A proline, the last of three in a row, presents its ring at the heart of a binding site on the RelE/StbE family addiction module toxin of Helicobacter pylori. The binder is a nanobody, and both chains are numbered sequentially, without an antibody numbering scheme. Nothing here is measured: every structure and every effect on binding is a computed prediction.

Target: MLLNGFDDSVLKEVILTLRKKEPLPPPFKDHALKGIWKPYRECHIKPDILLVYLVKDDELILVRLGSHSELF

Starting nanobody: QVQLVESGGGLVQAGGSLRLSCAASGSISSIRYMGWYRQAPGKERELVAAILTSGGNTYYADSVKGRFTISRDNAKNTVYLQMNSLKPEDTAVYYCAAHGYGRSSNYWGQGTQVTVSS

Predicted starting complex, target first:
Amino acid sequence: MLLNGFDDSVLKEVILTLRKKEPLPPPFKDHALKGIWKPYRECHIKPDILLVYLVKDDELILVRLGSHSELF
Amino acid sequence: QVQLVESGGGLVQAGGSLRLSCAASGSISSIRYMGWYRQAPGKERELVAAILTSGGNTYYADSVKGRFTISRDNAKNTVYLQMNSLKPEDTAVYYCAAHGYGRSSNYWGQGTQVTVSS
């Protein structure tokens, strides 16, 4: 998913913030997932594009990146 | 250093509208996101809306979703809060804030009073 001038920097910012174990800025709408998705989390890289991830110990595990309909 | 200048507050009847503006100047390339907070007497300051300076992502508190809209004019380094369908419980001092990287990179405007009469 490569678009001119844009996909790369926002995703990089999110990954760097998560690796530092810092809270994401509110517009990323970071929250815990429920049910079978515990203990994963999701955030909005763009309004319509979600990143599902897990931070465990000192590891960041990226699970899925995509639109809501593609992931759920 | 970042300076924030707010404008647009005032007295308005319930159901009315106001538009707040916040112009940022100084080291604005270091700002990660901007937002509007509000504080009513005797209450803690709460985040009302926020917007990334890069990208289109926004955040709204549940109490204002559908009524308030945050936007940014990149050319003017100005953030706006359009407040529609105002209610008396929206009465507060509204503060513009800019948040950079790290805990010491938070900047605040002077605050502007919004008063919504019934």

That proline is the target's P27, which forms a nonpolar patch with P25, P26 and F28. Nearby are a helix bearing E13 and a strand running from H44 to K46. The binder's Y33, L47, A50, L52 and Y59 cover the patch, R32 reaches E13, and N57 hydrogen-bonds to the strand's backbone. Each design is compared with its parent, the best sequence up to that point. Substitutions always refer to the binder.

The R32Y, Y59I, Y101N design is predicted to be strongly affinity-reducing. In the parent, R32 forms a salt bridge with the target's E13 and a hydrogen bond to T17, Y59 covers P26 and P27, and Y101 grazes E13. The new design cannot be placed reliably, so its contacts are unknown.

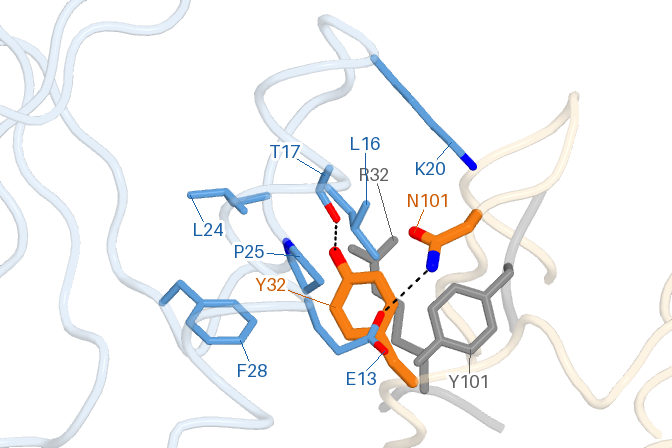
R32Y and Y101N near the target's E13, T17 and P25, with old side chains gray, new ones orange and target residues blue. Here and below, any dashes link polar atoms that lie close in one sampled model; only those that persist from model to model count as bonds in the text.

The R32L, Y59W design gains predicted affinity. In CDR1, L32 gives up arginine's polar bonds and its contact with P25, lying instead against the target's E13 and F28. In CDR2, W59 rests on P26 alone, while the binder's Y33 picks up P27. Nonpolar contact may repay the lost salt bridge, though the two substitutions share the credit. This design becomes the parent.

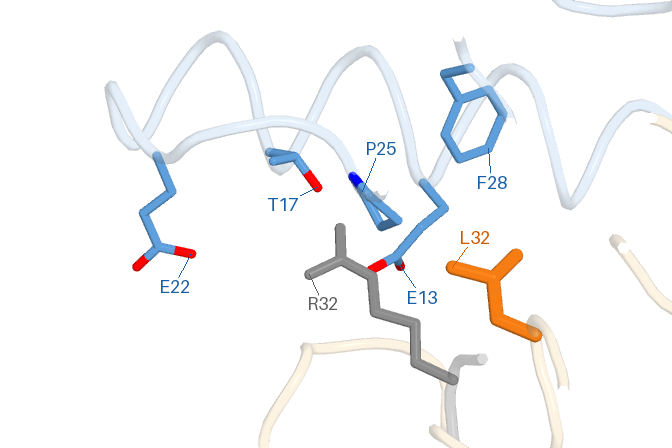
R32L beside the target's E13, T17, P25 and F28.

After G55V and H99R, modelled binding is reduced. V55 reaches the target's K46, where glycine only brushed P47, and position 99 in CDR3 makes no lasting contact with either side chain. The binder's Y33 loses P26 and P27, which may outweigh the gain.

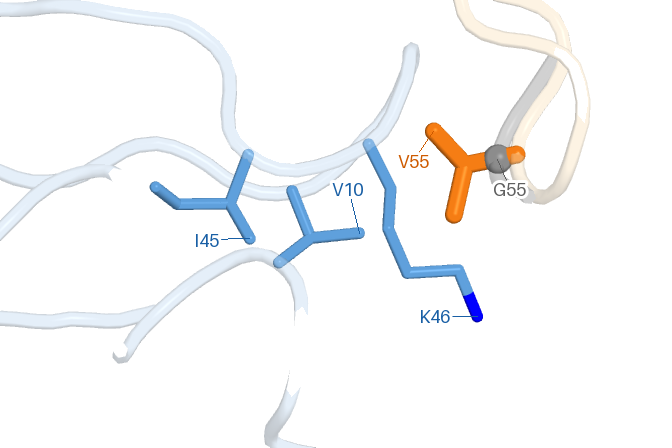
G55V with the target's V10, I45 and K46.

Engineered into the parent, L52Y, N57S and G102K are expected to loosen binding greatly. No dependable complex emerges. Tyrosine may be too large for leucine's place on the target's P27 and F28, and serine too short to repeat asparagine's bond to the H44 backbone. The CDR3 substitution also alters a glycine whose backbone binds E13.

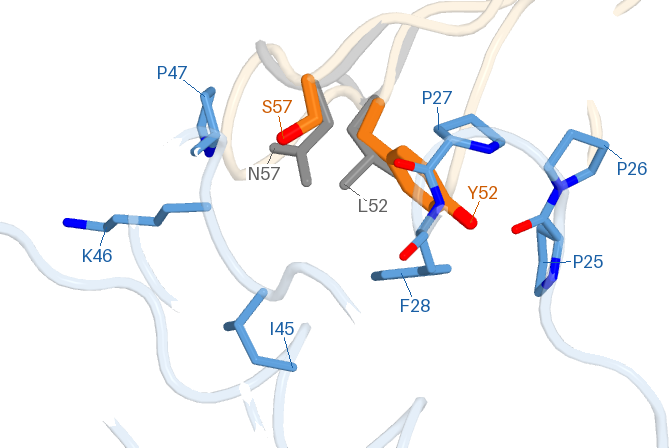
L52Y and N57S, overlaid on the parent's pose, near the target's P27, F28 and K46.

With I51Y and G55I, predicted binding deteriorates sharply. The original CDR2 residues only skim the target's P27 and P47, and the new design has no clear placement. The contacts do not explain a loss this large.

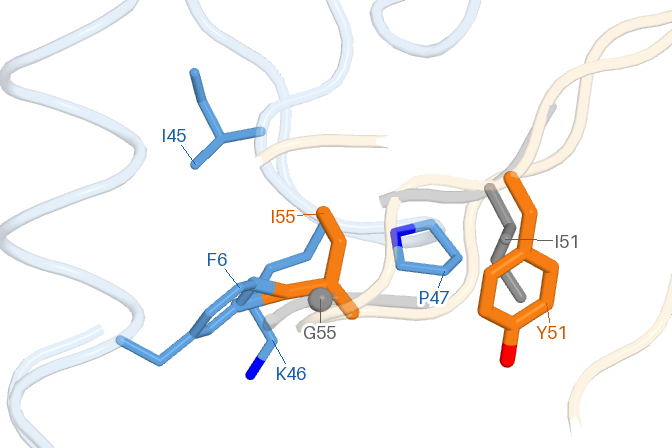
G55I and I51Y near the target's F6, I45, K46 and P47.

The combination L32I, Y33T, Y101F is heavily affinity-reducing in the model, which leaves its orientation uncertain. The parent's Y33 spans the target's P25, P26 and P27. Aromatic rings stack well against proline, and a small threonine probably cannot cover that surface, although the other two substitutions, both beside E13, may contribute.

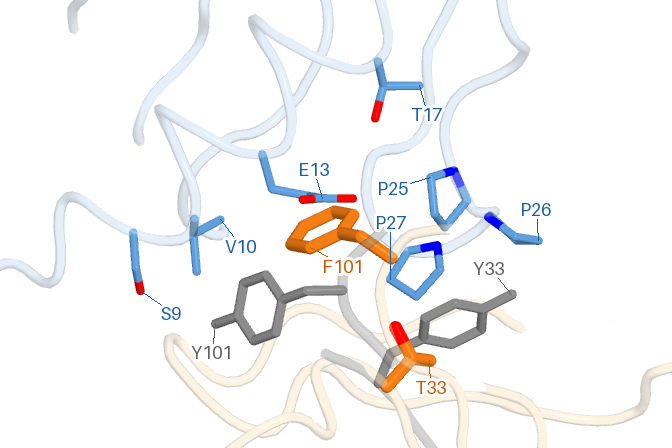
Y101F and Y33T, overlaid on the parent's pose, with the target's E13 and P25 to P27.

The T53V, G55V, T58D design gains computed affinity. D58 keeps threonine's backbone hydrogen bond to the target's K29 and adds a salt bridge with that lysine. V55 again meets K46, while position 53 stays out of steady contact. Lost contacts, between Y33 and the target's P26 and between S54 and its D7, are evidently tolerated. The charge pair is a plausible source of the gain, and G55V's earlier setback may have owed something to H99R. All three substitutions pass into the new parent.

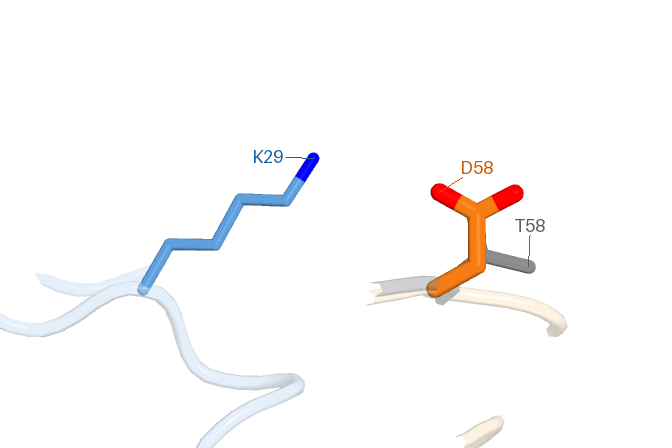
T58D and the target's K29.

Following G56S, G102T and R103Q, predicted binding is much reduced. S56 remains at the fringe of the target's P47, and T102 adds a hydrogen bond to E13. Neutral Q103, however, abandons the salt bridge that the parent's R103 makes with E22. That loss is the most visible cost, and the extra hydrogen bond does not appear to offset it.

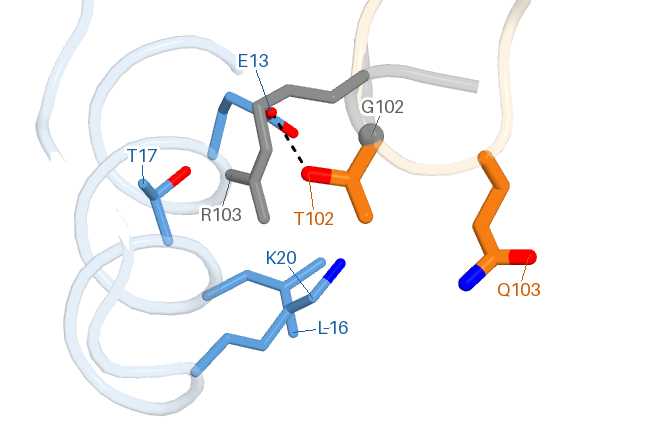
R103Q and G102T near the target's E13, T17 and K20, with the parent overlaid on the new pose.

Introducing L32N, L52Q and S54V loosens modelled binding severely, with no trustworthy pose. Both leucines lie against the target's F28, whereas S54 merely grazes V10. Polar amides probably make poor partners for the phenyl ring.

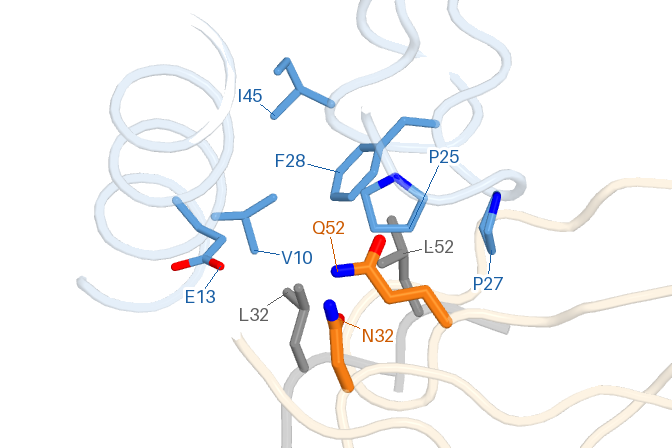
L52Q and L32N around the target's E13, P27 and F28.

For L32R, D58T and R103S, binding is predicted to deteriorate steeply. R32 recovers its bonds to the target's E13 and T17 but leaves F28. T58 loses both bonds to K29, S103 releases E22, and the binder's V55 slips off K46. Restoring the E13 salt bridge apparently cannot compensate for so much.

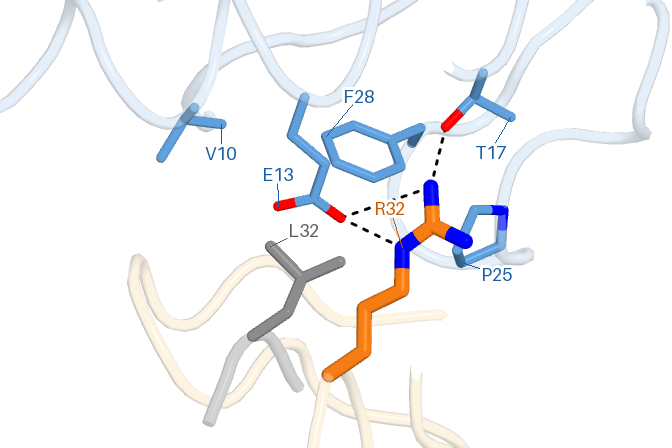
L32R with the target's E13, T17, P25 and F28.

The I51M, S54V pair is an affinity-reducing change in the prediction. M51 skims the target's P27 as isoleucine did, and V54 grazes D7 where serine grazed V10. These marginal contacts offer no clear explanation.

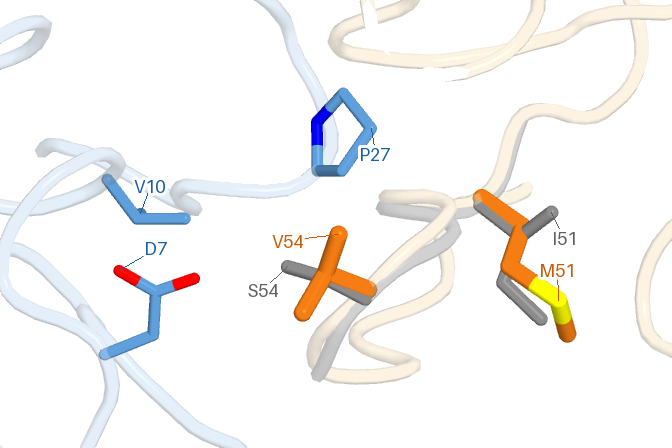
I51M and S54V with the target's D7, V10 and P27.

The Y33R, Y101F design loses much of its predicted affinity and has no well-defined position on the target. Y101F removes only a hydroxyl from a ring lying on the target's S9 and E13. Y33R puts a flexible cation where a ring covered P25 and P27, and seems the likelier cause.

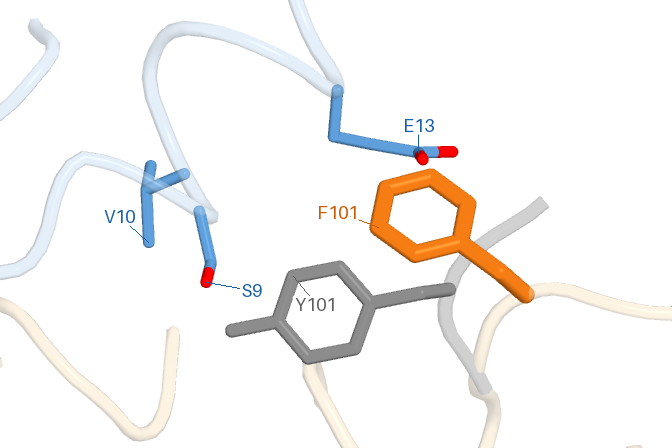
Y101F, overlaid on the parent's pose, beside the target's S9, V10 and E13.

With the reversions V55G and W59Y, computed binding is greatly reduced. Y59 still rests on the target's P26, but G55 has no side chain to meet K46, and the binder's L32 loses E13. Valine may help seat CDR2 against the strand, though tryptophan's broader ring could matter too.

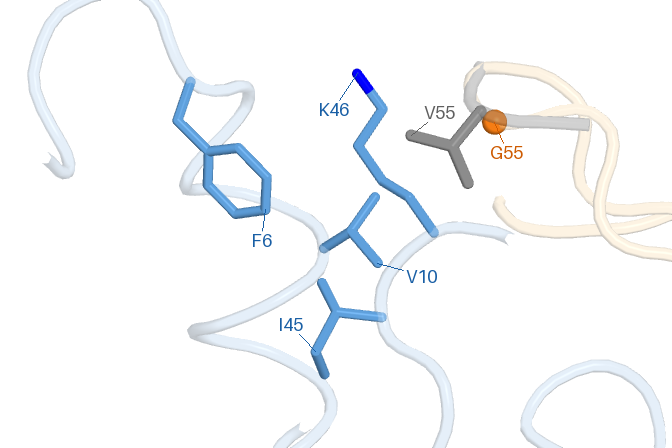
V55G near the target's V10, I45 and K46.

Built into the parent, A50W, S54T and N57D are expected to loosen binding drastically, and the complex is left unresolved. A50 sits directly against the target's P27, probably with little room for tryptophan. Aspartate also lacks the amide donor that asparagine can offer the H44 backbone. S54 is only peripheral.

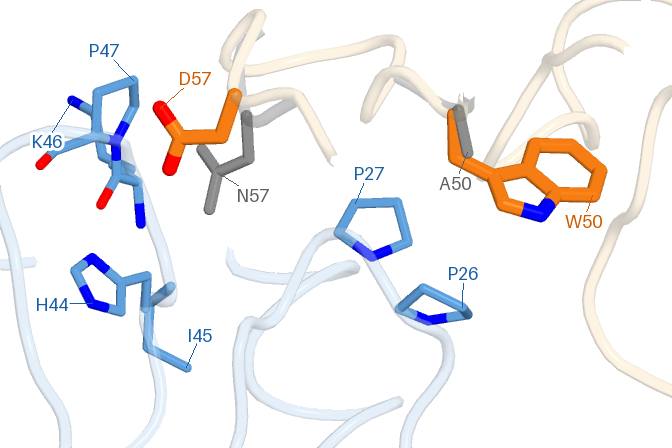
N57D and A50W, overlaid on the parent's pose, near the target's P27, H44 and K46.

For N57Q, D58T and Y101F, modelled binding deteriorates substantially. F101 keeps tyrosine's contacts with the target's S9 and E13. The longer Q57 moves its hydrogen bond from the backbone of H44 to that of P27, and T58 loses both bonds to K29. The cost therefore appears to lie in CDR2.

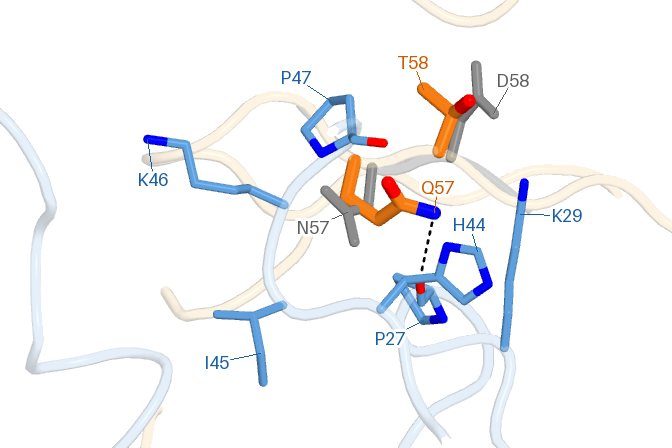
N57Q and D58T with the target's P27, K29, H44 and K46.

The L32V, Y33K, D58F design is predicted to be strongly affinity-reducing and yields no credible pose. It shortens the side chain facing the target's F28, removes the ring from P25 and P27, and eliminates the charge paired with K29. Any of these could be responsible.

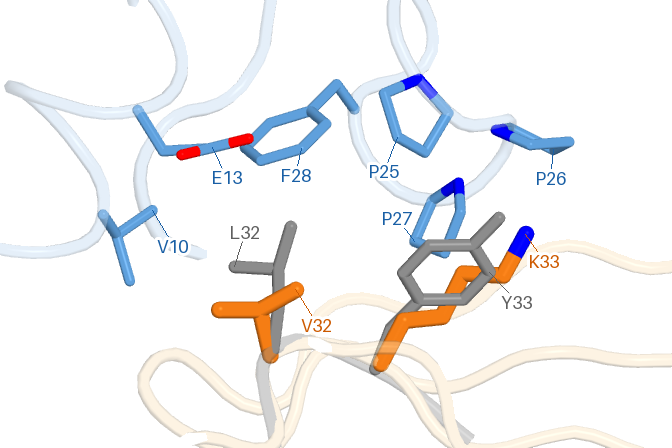
L32V and Y33K, overlaid on the parent's pose, near the target's E13 and P25 to F28.

The L32F, Y101G design loses a great deal of computed affinity, and its placement is again uncertain. Phenylalanine may crowd the space between the target's E13 and F28, while glycine removes the whole side chain that covered S9 and E13.

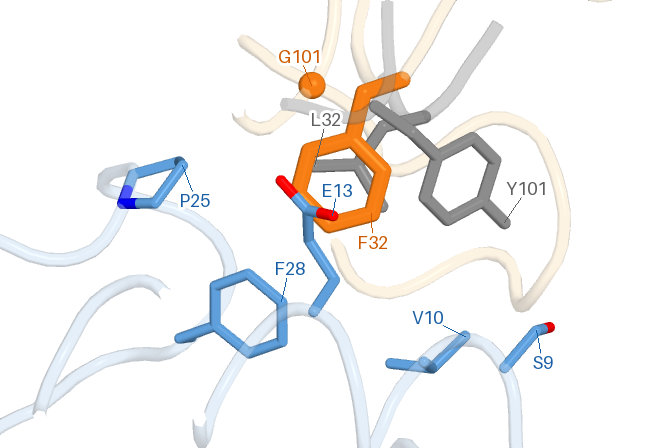
L32F and Y101G with the target's S9, E13 and F28.

After D58T and W59Y, predicted binding is reduced. T58 retains the backbone hydrogen bond to the target's K29 but not the salt bridge, and Y59 contacts both P26 and P27. The loss is milder than when W59Y accompanied V55G, which suggests that V55 is valuable.

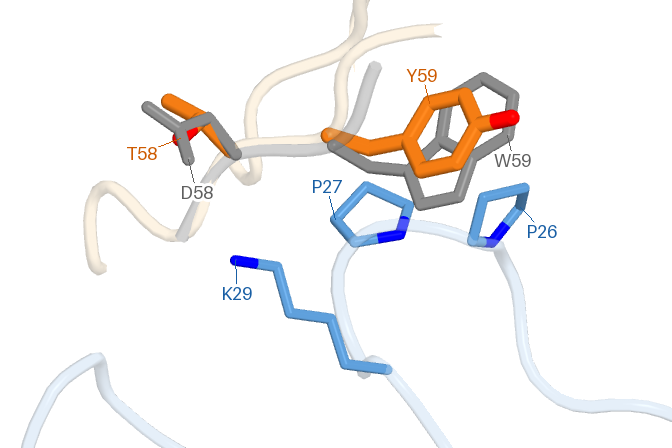
W59Y and D58T beside the target's P26, P27 and K29.

Made together, L32H and L52N are expected to loosen binding considerably, and no reliable complex forms in the model. Once more, polar side chains replace both leucines on the target's F28, consistent with that ring preferring aliphatic neighbors.

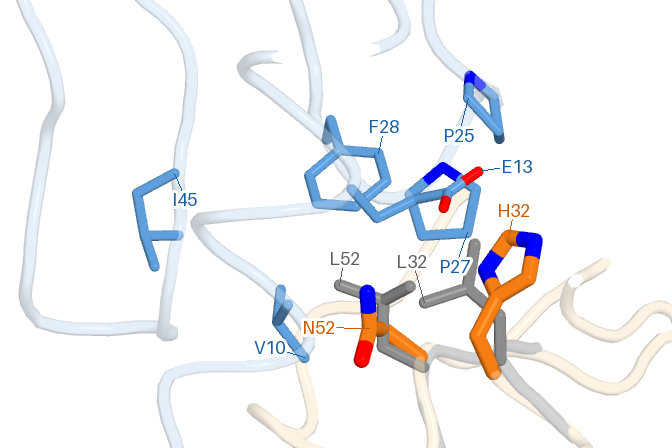
L32H and L52N, overlaid on the parent's pose, near the target's E13, P27 and F28.

The best design overall carries R32L, T53V, G55V, T58D and Y59W. It is predicted to bind far better than the starting nanobody, with moderate confidence in the modelled interface.

Final nanobody: QVQLVESGGGLVQAGGSLRLSCAASGSISSILYMGWYRQAPGKERELVAAILVSVGNDWYADSVKGRFTISRDNAKNTVYLQMNSLKPEDTAVYYCAAHGYGRSSNYWGQGTQVTVSS

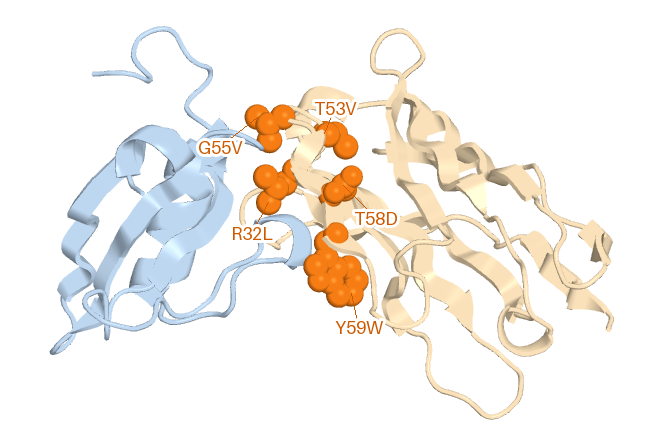
The final complex, with the target pale blue, the binder pale orange and side chains that differ from the start as orange spheres.

The predictions favor a binder that covers the target's P25 to F28 with closely fitted nonpolar groups: leucines at binder positions 32 and 52 against F28, tyrosine at 33 and tryptophan at 59 on the prolines, and L47 and a small A50 alongside. Around this core they favor valine at 55 against K46, asparagine at 57 for the H44 backbone, and a ring at 101 over S9 and E13. Complementary charges complete the rim, with the binder's D58 meeting K29 and its R103 meeting E22.

The predictions disfavor polar or charged replacements at 32, 33 and 52, added bulk at 50 or 52, changes to N57, and loss of either rim salt bridge. Because every design alters several residues at once, these preferences are inferred from combinations, and none is established for a single position alone.